# Mutational analysis of a nanobody directed at RsfS

The target was ribosomal silencing factor RsfS from Spirochaetota. Its binding site spanned a largely hydrophobic stretch of β-sheet, an adjoining helical segment and nearby loops.

Target sequence: MEKTVSLRDAAVQLGKLVQDHKGVDVVVLDVTGRNSWADYFVIATVTSGAHSRGLQKNIYEQLKALDLEIHPARRKLPDGDEWTLIDLGPVIVHLMTPMARGFYDLEKLWFGAPNLLAE

Starting nanobody (VHH): QVQLQESGGGSVQAGGSLKLSCAASGRTFSTYAIGWFRQAPGQDREFVATITSVDQTYYADSVKGRFTISRDNAKNTGYLQMNSLKPEDTAVYYCAADEYGFPVPPGVYDYWGQGTQVTVSS

The predicted pose of the binder on its target:
Amino acid sequence: MEKTVSLRDAAVQLGKLVQDHKGVDVVVLDVTGRNSWADYFVIATVTSGAHSRGLQKNIYEQLKALDLEIHPARRKLPDGDEWTLIDLGPVIVHLMTPMARGFYDLEKLWFGAPNLLAE
Amino acid sequence: QVQLQESGGGSVQAGGSLKLSCAASGRTFSTYAIGWFRQAPGQDREFVATITSVDQTYYADSVKGRFTISRDNAKNTGYLQMNSLKPEDTAVYYCAADEYGFPVPPGVYDYWGQGTQVTVSS
């Protein structure tokens, strides 16, 4: 019998992976039904560009195991070590410096969304 | 495919007001987020304001209280009302749109206008 990784479980596991690799203040927000594009946000603070790039590598290495993939139609990365967005389709990852995270305050946009890591 | 065209720029004296428009064509973009950015000569492009697909708004500290972003989905148009303008607001203003409907890094915005000049003289 094939084991199915739910999207919710994949998002939670991804958040835990980011915590394990020293992401700070990691949240996994369930925004299902609150916008037309994504179901889960993984938001974390990173301490440097090198930390962000290392986290990205670890995330990419785990995508297949989580039954996720980078959205094929979309990845235009200029740089900015301040704020990296990784589009995994229904899961969006935000890696942000403390300054960028405070400035954009993305969690406030989703006020009331459950944080699946706060349980 | 969305095309964005800014209008409403021009020259004003300090303390004056201007209203910029960002007209979208090609498809309805009510589910998009609209952002305004500006760039003065010799400087990096700077975030000004964003309005989400559900009308939540965000402003750079330098413009908060003076600028108001809005949208009219029936006209497929975003707006930036700029009051109490200062010489340091002088820049080319760009509108941008993203299909996510929420704020994103500048390099992630899908569509950009060509820009409109705003000049504020002292």

All structures and binding effects described here were inferred by computation, and none was measured. Numbering is sequential along each chain and follows no antibody scheme; residues belong to the binder unless assigned to the target. Each mutant was made from, and compared with, the best design so far, termed the template.

## Mutant 1

Tyr58Asn/Pro105Ile/Tyr109Asp was predicted to render the binder far less potent than the starting template. Tyr58 in CDR2 had rested against target Tyr104, and Pro105 in CDR3 against target Trp83 and Leu85, whereas Tyr109 had no stable contact. The mutant could not be placed reliably, perhaps because two hydrophobic contact areas were disturbed together.

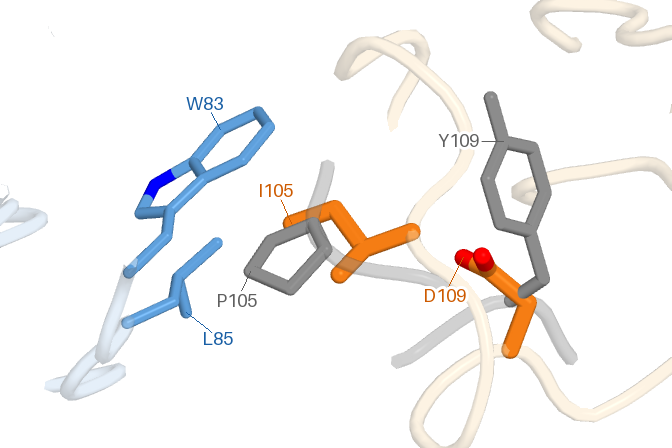
Pro105Ile/Tyr109Asp overlaid on the template pose near target Trp83 and Leu85, with old side chains gray, new ones orange and target residues blue. Throughout, dashed lines are the polar contacts of just the one model drawn; the description keeps to bonds found in a majority of the models.

## Mutant 2

Tyr58Val/Phe102Leu/Asp110Ser left a much weaker predicted binder. It removed the aromatic rings of Tyr58, which met target Tyr104, and Phe102, which met target Phe41 and Trp110; Asp110 had no consistent partner. No dependable binding mode emerged, possibly because smaller aliphatic groups covered these aromatic surfaces poorly.

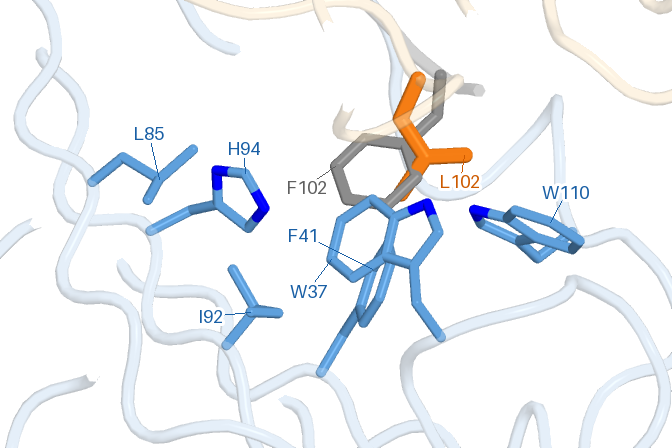
Phe102Leu among target residues including Phe41 and Trp110.

## Mutant 3

With Tyr32Phe/Gln56Asn applied, computed binding was roughly maintained, and the template was kept. Asn56 lay against target Leu109 as Gln56 had, suggesting that a shorter amide sufficed. Position 32 in CDR1 made no lasting contact with either side chain.

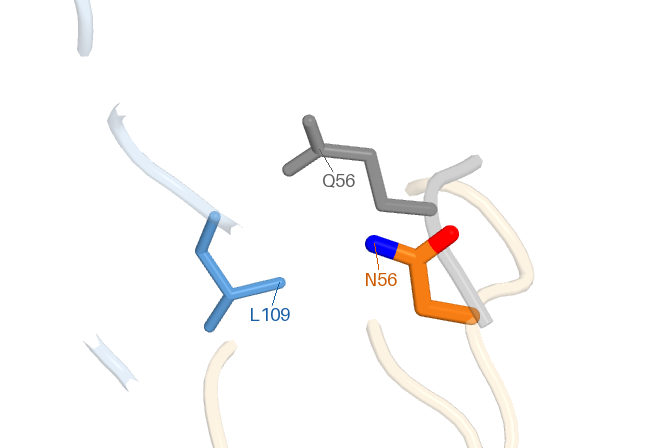
Gln56Asn beside target Leu109.

## Mutant 4

The binder was modified through Tyr100Trp/Phe102Glu, and its predicted affinity fell. Tyr100 had contacted target Trp37 and Ile92 and hydrogen-bonded to target Asp87. The mutant's placement was uncertain, but tryptophan lacks the tyrosine hydroxyl, and glutamate would bring charge to where Phe102 had met target Phe41 and Trp110. Either change could have contributed.

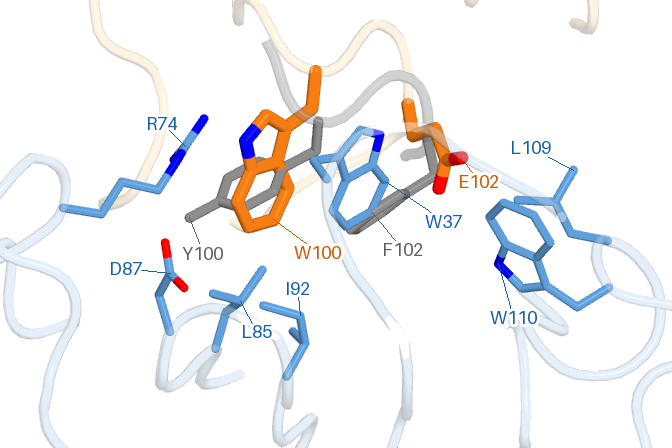
Tyr100Trp/Phe102Glu with target residues including Trp37, Asp87 and Trp110.

## Mutant 5

With Thr31His/Pro105Ser/Val108Leu, the nanobody was expected to bind far less avidly. Thr31 had only grazed target Ser36, while Pro105 and Val108 had both covered target Leu85, with Pro105 also reaching target Trp83. No reliable complex was obtained. Exchanging the rigid, nonpolar proline for serine was one plausible cause.

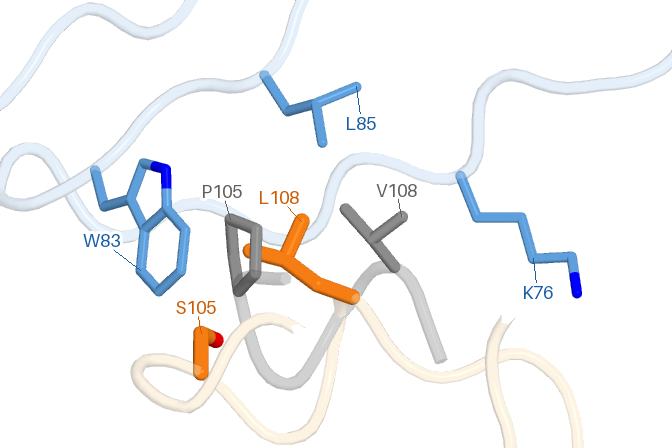
Val108Leu/Pro105Ser overlaid on the template pose near target Lys76, Trp83 and Leu85.

## Mutant 6

Asp98Asn/Val108Ser was predicted to make the binder more potent, and this mutant became the template. Val108 had leaned on target Leu85; Ser108 only brushed that residue and target Arg74 and Asp79, while Pro105 gained contacts with target Asp79 and Thr84. A small polar residue may have suited this charged rim. Position 98 had no stable contact before or after, although removing its charge could have influenced CDR3 indirectly.

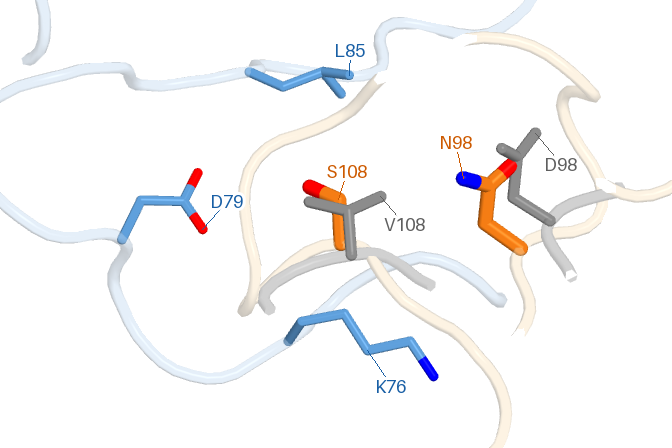
Val108Ser/Asp98Asn with target Lys76, Asp79 and Leu85.

## Mutant 7

Pro105Gln/Asp110Asn yielded a far weaker binder by prediction. In the template, Pro105 sat against target Asp79, Trp83, Thr84 and Leu85, and Asp110 formed salt bridges with target Arg74 and Lys76. Loss of the compact ring, the negative charge or both may explain why the mutant had no well-defined pose.

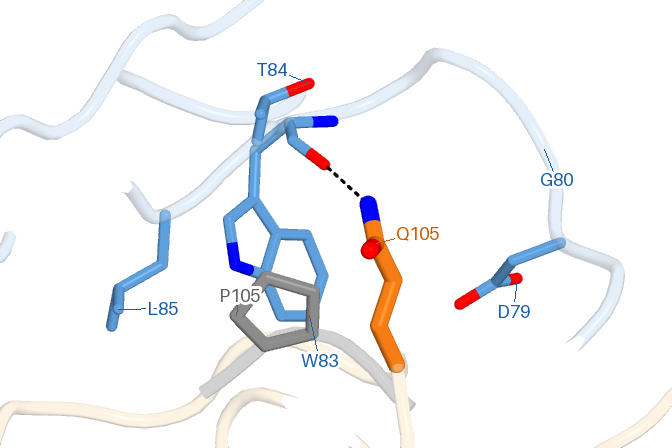
Pro105Gln with target residues including Asp79, Trp83 and Leu85.

## Mutant 8

With Val104Pro/Gly107Asn/Tyr109Val applied, modelled binding was sharply reduced. Val104 had contacted target Leu85, the Gly107 backbone had hydrogen-bonded to target Asp79, and Tyr109 had skimmed target Lys76. The new contacts could not be established; adding a proline and removing a glycine may have restricted the shapes available to CDR3.

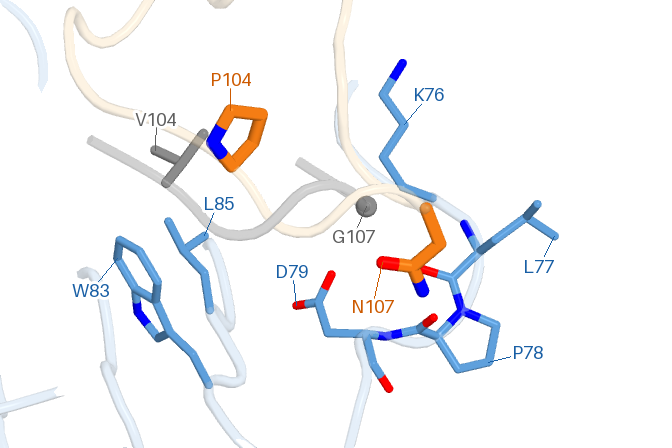
Gly107Asn/Val104Pro overlaid on the template pose near target Lys76, Asp79 and Leu85.

## Mutant 9

On introduction of Tyr100Ile/Pro105Tyr, predicted affinity fell steeply. Tyr100 had touched target Trp37, Arg74, Leu85 and Ile92, and an isoleucine side chain could not reproduce its hydrogen bond to target Asp87. Tyrosine may also have been too bulky for the Pro105 site beside target Trp83. The mutant's orientation remained unresolved.

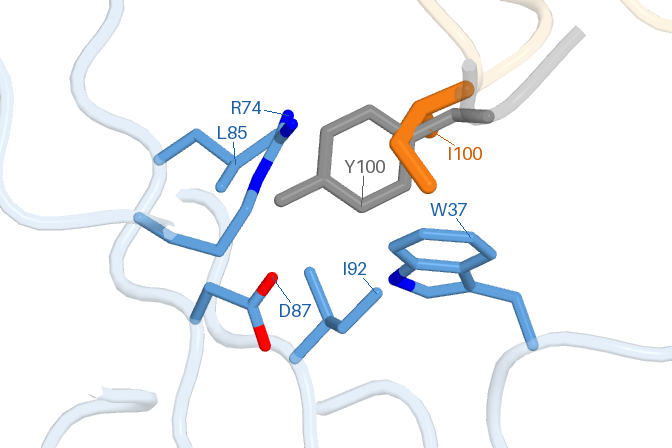
Tyr100Ile overlaid on the template pose near target Trp37, Asp87 and Ile92.

## Mutant 10

With Tyr59Phe/Val104Pro, the nanobody was expected to bind much less avidly. Tyr59 had made only marginal contact with target Phe103, whereas Val104 had rested on target Leu85. No trustworthy pose was found. Proline, which constrains the backbone and lacks an amide hydrogen, was the likelier cause given mutant 8, although it was never tested alone.

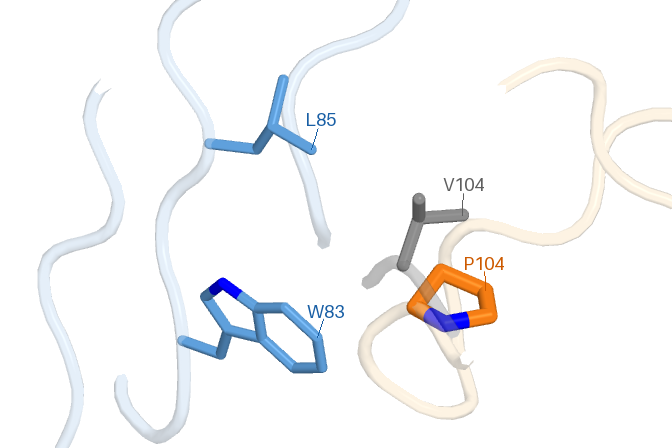
Val104Pro beside target Trp83 and Leu85.

## Mutant 11

Tyr32Phe/Val54Gly/Gln56Asn rendered the binder more potent in the predictions, and all three mutations were carried forward. Asn56 settled against target Leu109, which Gln56 had only grazed in this template. Positions 32 and 54 still lacked stable contacts. The neutral result of mutant 3 pointed to Gly54, which might have eased the CDR2 turn, but the templates differed, so its effect was not isolated.

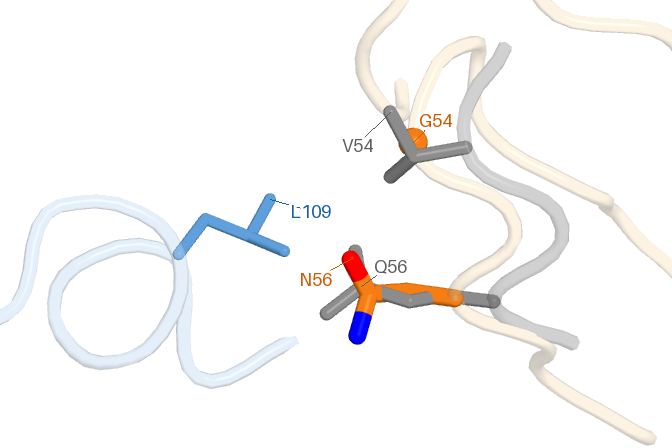
Gln56Asn/Val54Gly near target Leu109.

## Mutant 12

Glu99Asp/Val104Ile left a weaker predicted binder. Asp99 made a backbone hydrogen bond to target Trp37, which Glu99 had scarcely touched, and Ile104 preserved the contact with target Leu85. However, Pro103 lost its packing against target Leu109, suggesting that one or both mutations had shifted the loop.

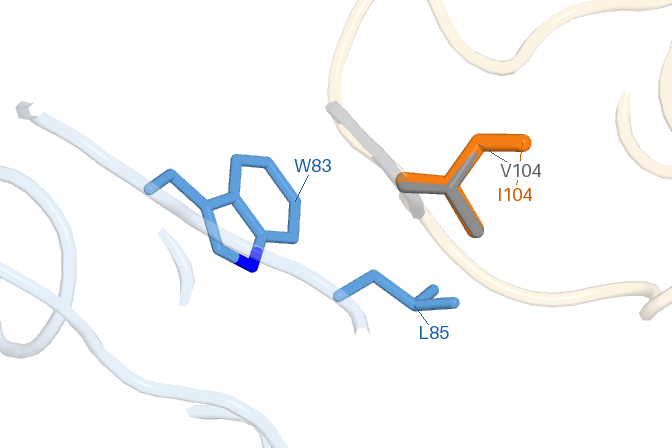
Val104Ile beside target Trp83 and Leu85.

## Mutant 13

With Pro105Trp/Gly107Tyr applied, computed binding was greatly reduced. Pro105 had fitted against target Asp79 and Trp83 to Leu85, while Gly107 had lightly touched the target loop from Lys76 to Asp79. The mutant could not be positioned with confidence, and two large aromatic groups may have exceeded the available space.

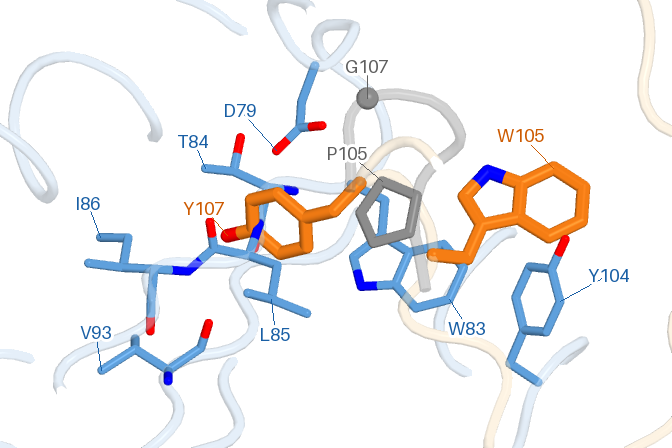
Pro105Trp/Gly107Tyr overlaid on the template pose near target Asp79, Trp83 and Leu85.

## Mutant 14

The template was modified through Tyr58Leu/Asn98Asp, and its predicted affinity declined. Tyr58 had packed against target Phe103 and Tyr104 and hydrogen-bonded to the latter's backbone. Leu58 contacted target Tyr104 and Leu109 without that bond, and Pro103 also lost contact with target Tyr104. These losses offered an explanation, although the reversion at position 98, still without a steady partner, may have contributed.

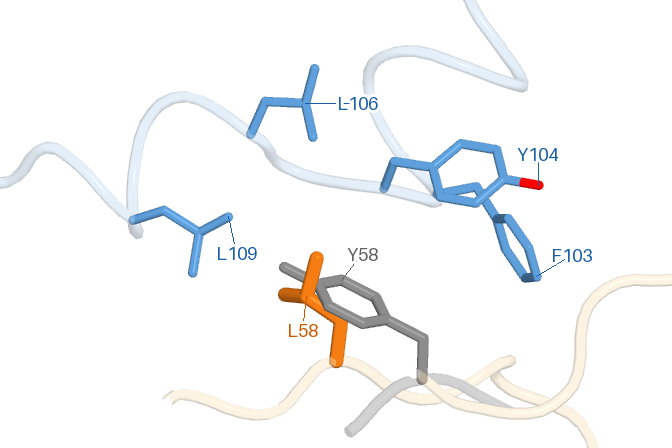
Tyr58Leu with target Phe103, Tyr104, Leu106 and Leu109.

## Mutant 15

With Tyr58Phe/Tyr100Lys/Asp110Leu, the nanobody was expected to bind far less avidly. Phe58 kept the packing against target Phe103 and Tyr104 but lost the backbone hydrogen bond. Lys100 contacted target Trp37 and Ile92 and replaced the hydrogen bond to target Asp87 with a salt bridge. Leu110 lay against target Arg74, giving up a salt bridge to target Lys76. New contacts, from Phe102 to target Ile92 and His94 and from Trp112 to target Leu77, apparently did not compensate.

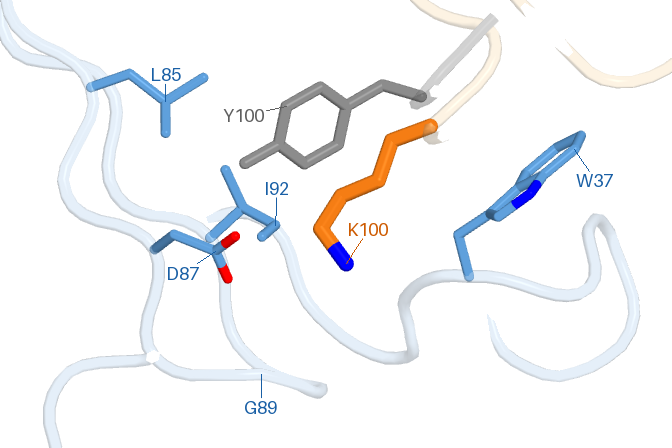
Tyr100Lys with target residues including Trp37, Asp87 and Ile92.

## Mutant 16

Tyr59Ile/Gly107Leu was predicted to render the binder more potent, and both mutations entered the template. Ile59 only brushed target Phe103, as Tyr59 had. Leu107 retained glycine's light contact with target Pro78 and Asp79 but not with target Lys76 and Leu77. These peripheral contacts did not explain the gain.

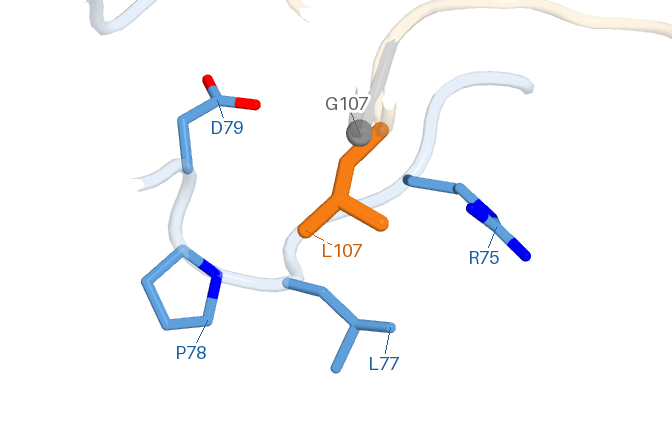
Gly107Leu with target Arg75, Leu77, Pro78 and Asp79.

## Mutant 17

Glu99Asp/Tyr100Lys produced a much weaker predicted binder. Asp99 still grazed target Trp37 but no longer target Arg74. Lys100 packed against target Trp37, made a backbone hydrogen bond to it and formed a salt bridge with target Asp87, but lost tyrosine's contact with target Arg74. Thr52 and Pro103 gained contacts with target Leu109 and Trp83, respectively. As in mutant 15, a flexible, charged chain that is costly to desolvate may have been a poor substitute for the ring.

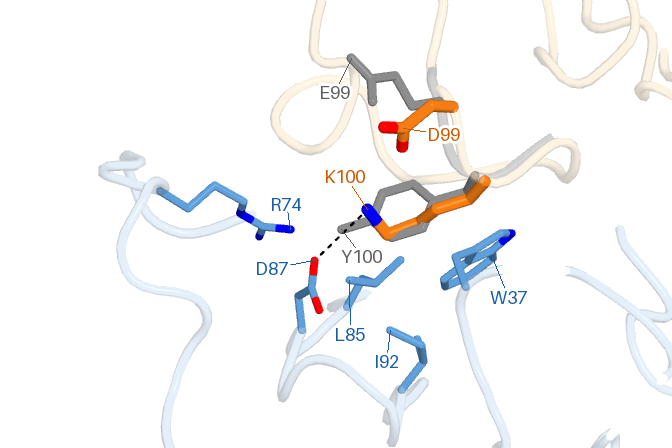
Tyr100Lys/Glu99Asp with target residues including Trp37, Arg74 and Asp87.

## Final design and interface preferences

Mutant 16 was the best design overall, carrying Tyr32Phe/Val54Gly/Gln56Asn/Tyr59Ile/Asp98Asn/Gly107Leu/Val108Ser. Its predicted binding was far better than that of the starting nanobody, and its interface was modelled with confidence.

Final sequence: QVQLQESGGGSVQAGGSLKLSCAASGRTFSTFAIGWFRQAPGQDREFVATITSGDNTYIADSVKGRFTISRDNAKNTGYLQMNSLKPEDTAVYYCAANEYGFPVPPLSYDYWGQGTQVTVSS

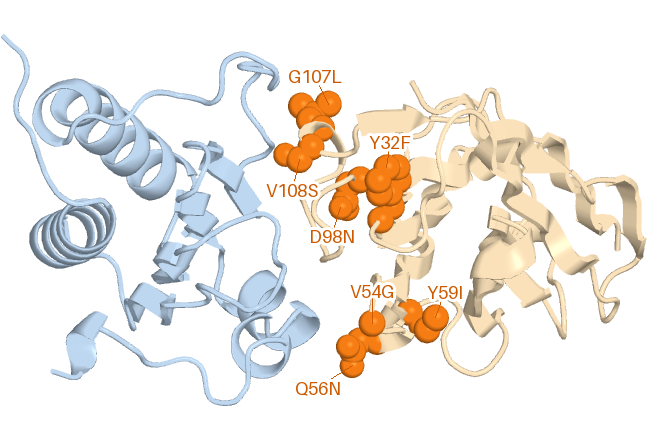
The final complex, with the target pale blue, the binder pale orange and side chains that differ from the start shown as orange spheres.

The predictions favored a hydrophobic core flanked by two tyrosines, each combining ring packing with a hydrogen bond. Tyr58 lay against target Phe103 and Tyr104 and bonded to the latter's backbone, while Tyr100 lay against target Trp37 and Arg74 and bonded to target Asp87. Between them, aromatic Phe102 met target Phe41, and compact nonpolar residues covered the rest: Pro103 on target Tyr104, Leu106 and Leu109, Val104 on target Leu85, and Pro105 on target Asp79, Trp83 and Leu85. At the edges, framework Phe47 met target Phe103, Asn56 met target Leu109, and acidic Asp110 paired with target Arg74.

Every mutant that altered position 58, 100, 102, 104, 105 or 110 was disfavored, although each carried more than one mutation. The predictions thus argued against lysine at 100, proline at 104, bulky or polar replacements at 105 and loss of the charge at 110. They favored keeping the core intact and varying the positions around it, where all the computed gains arose.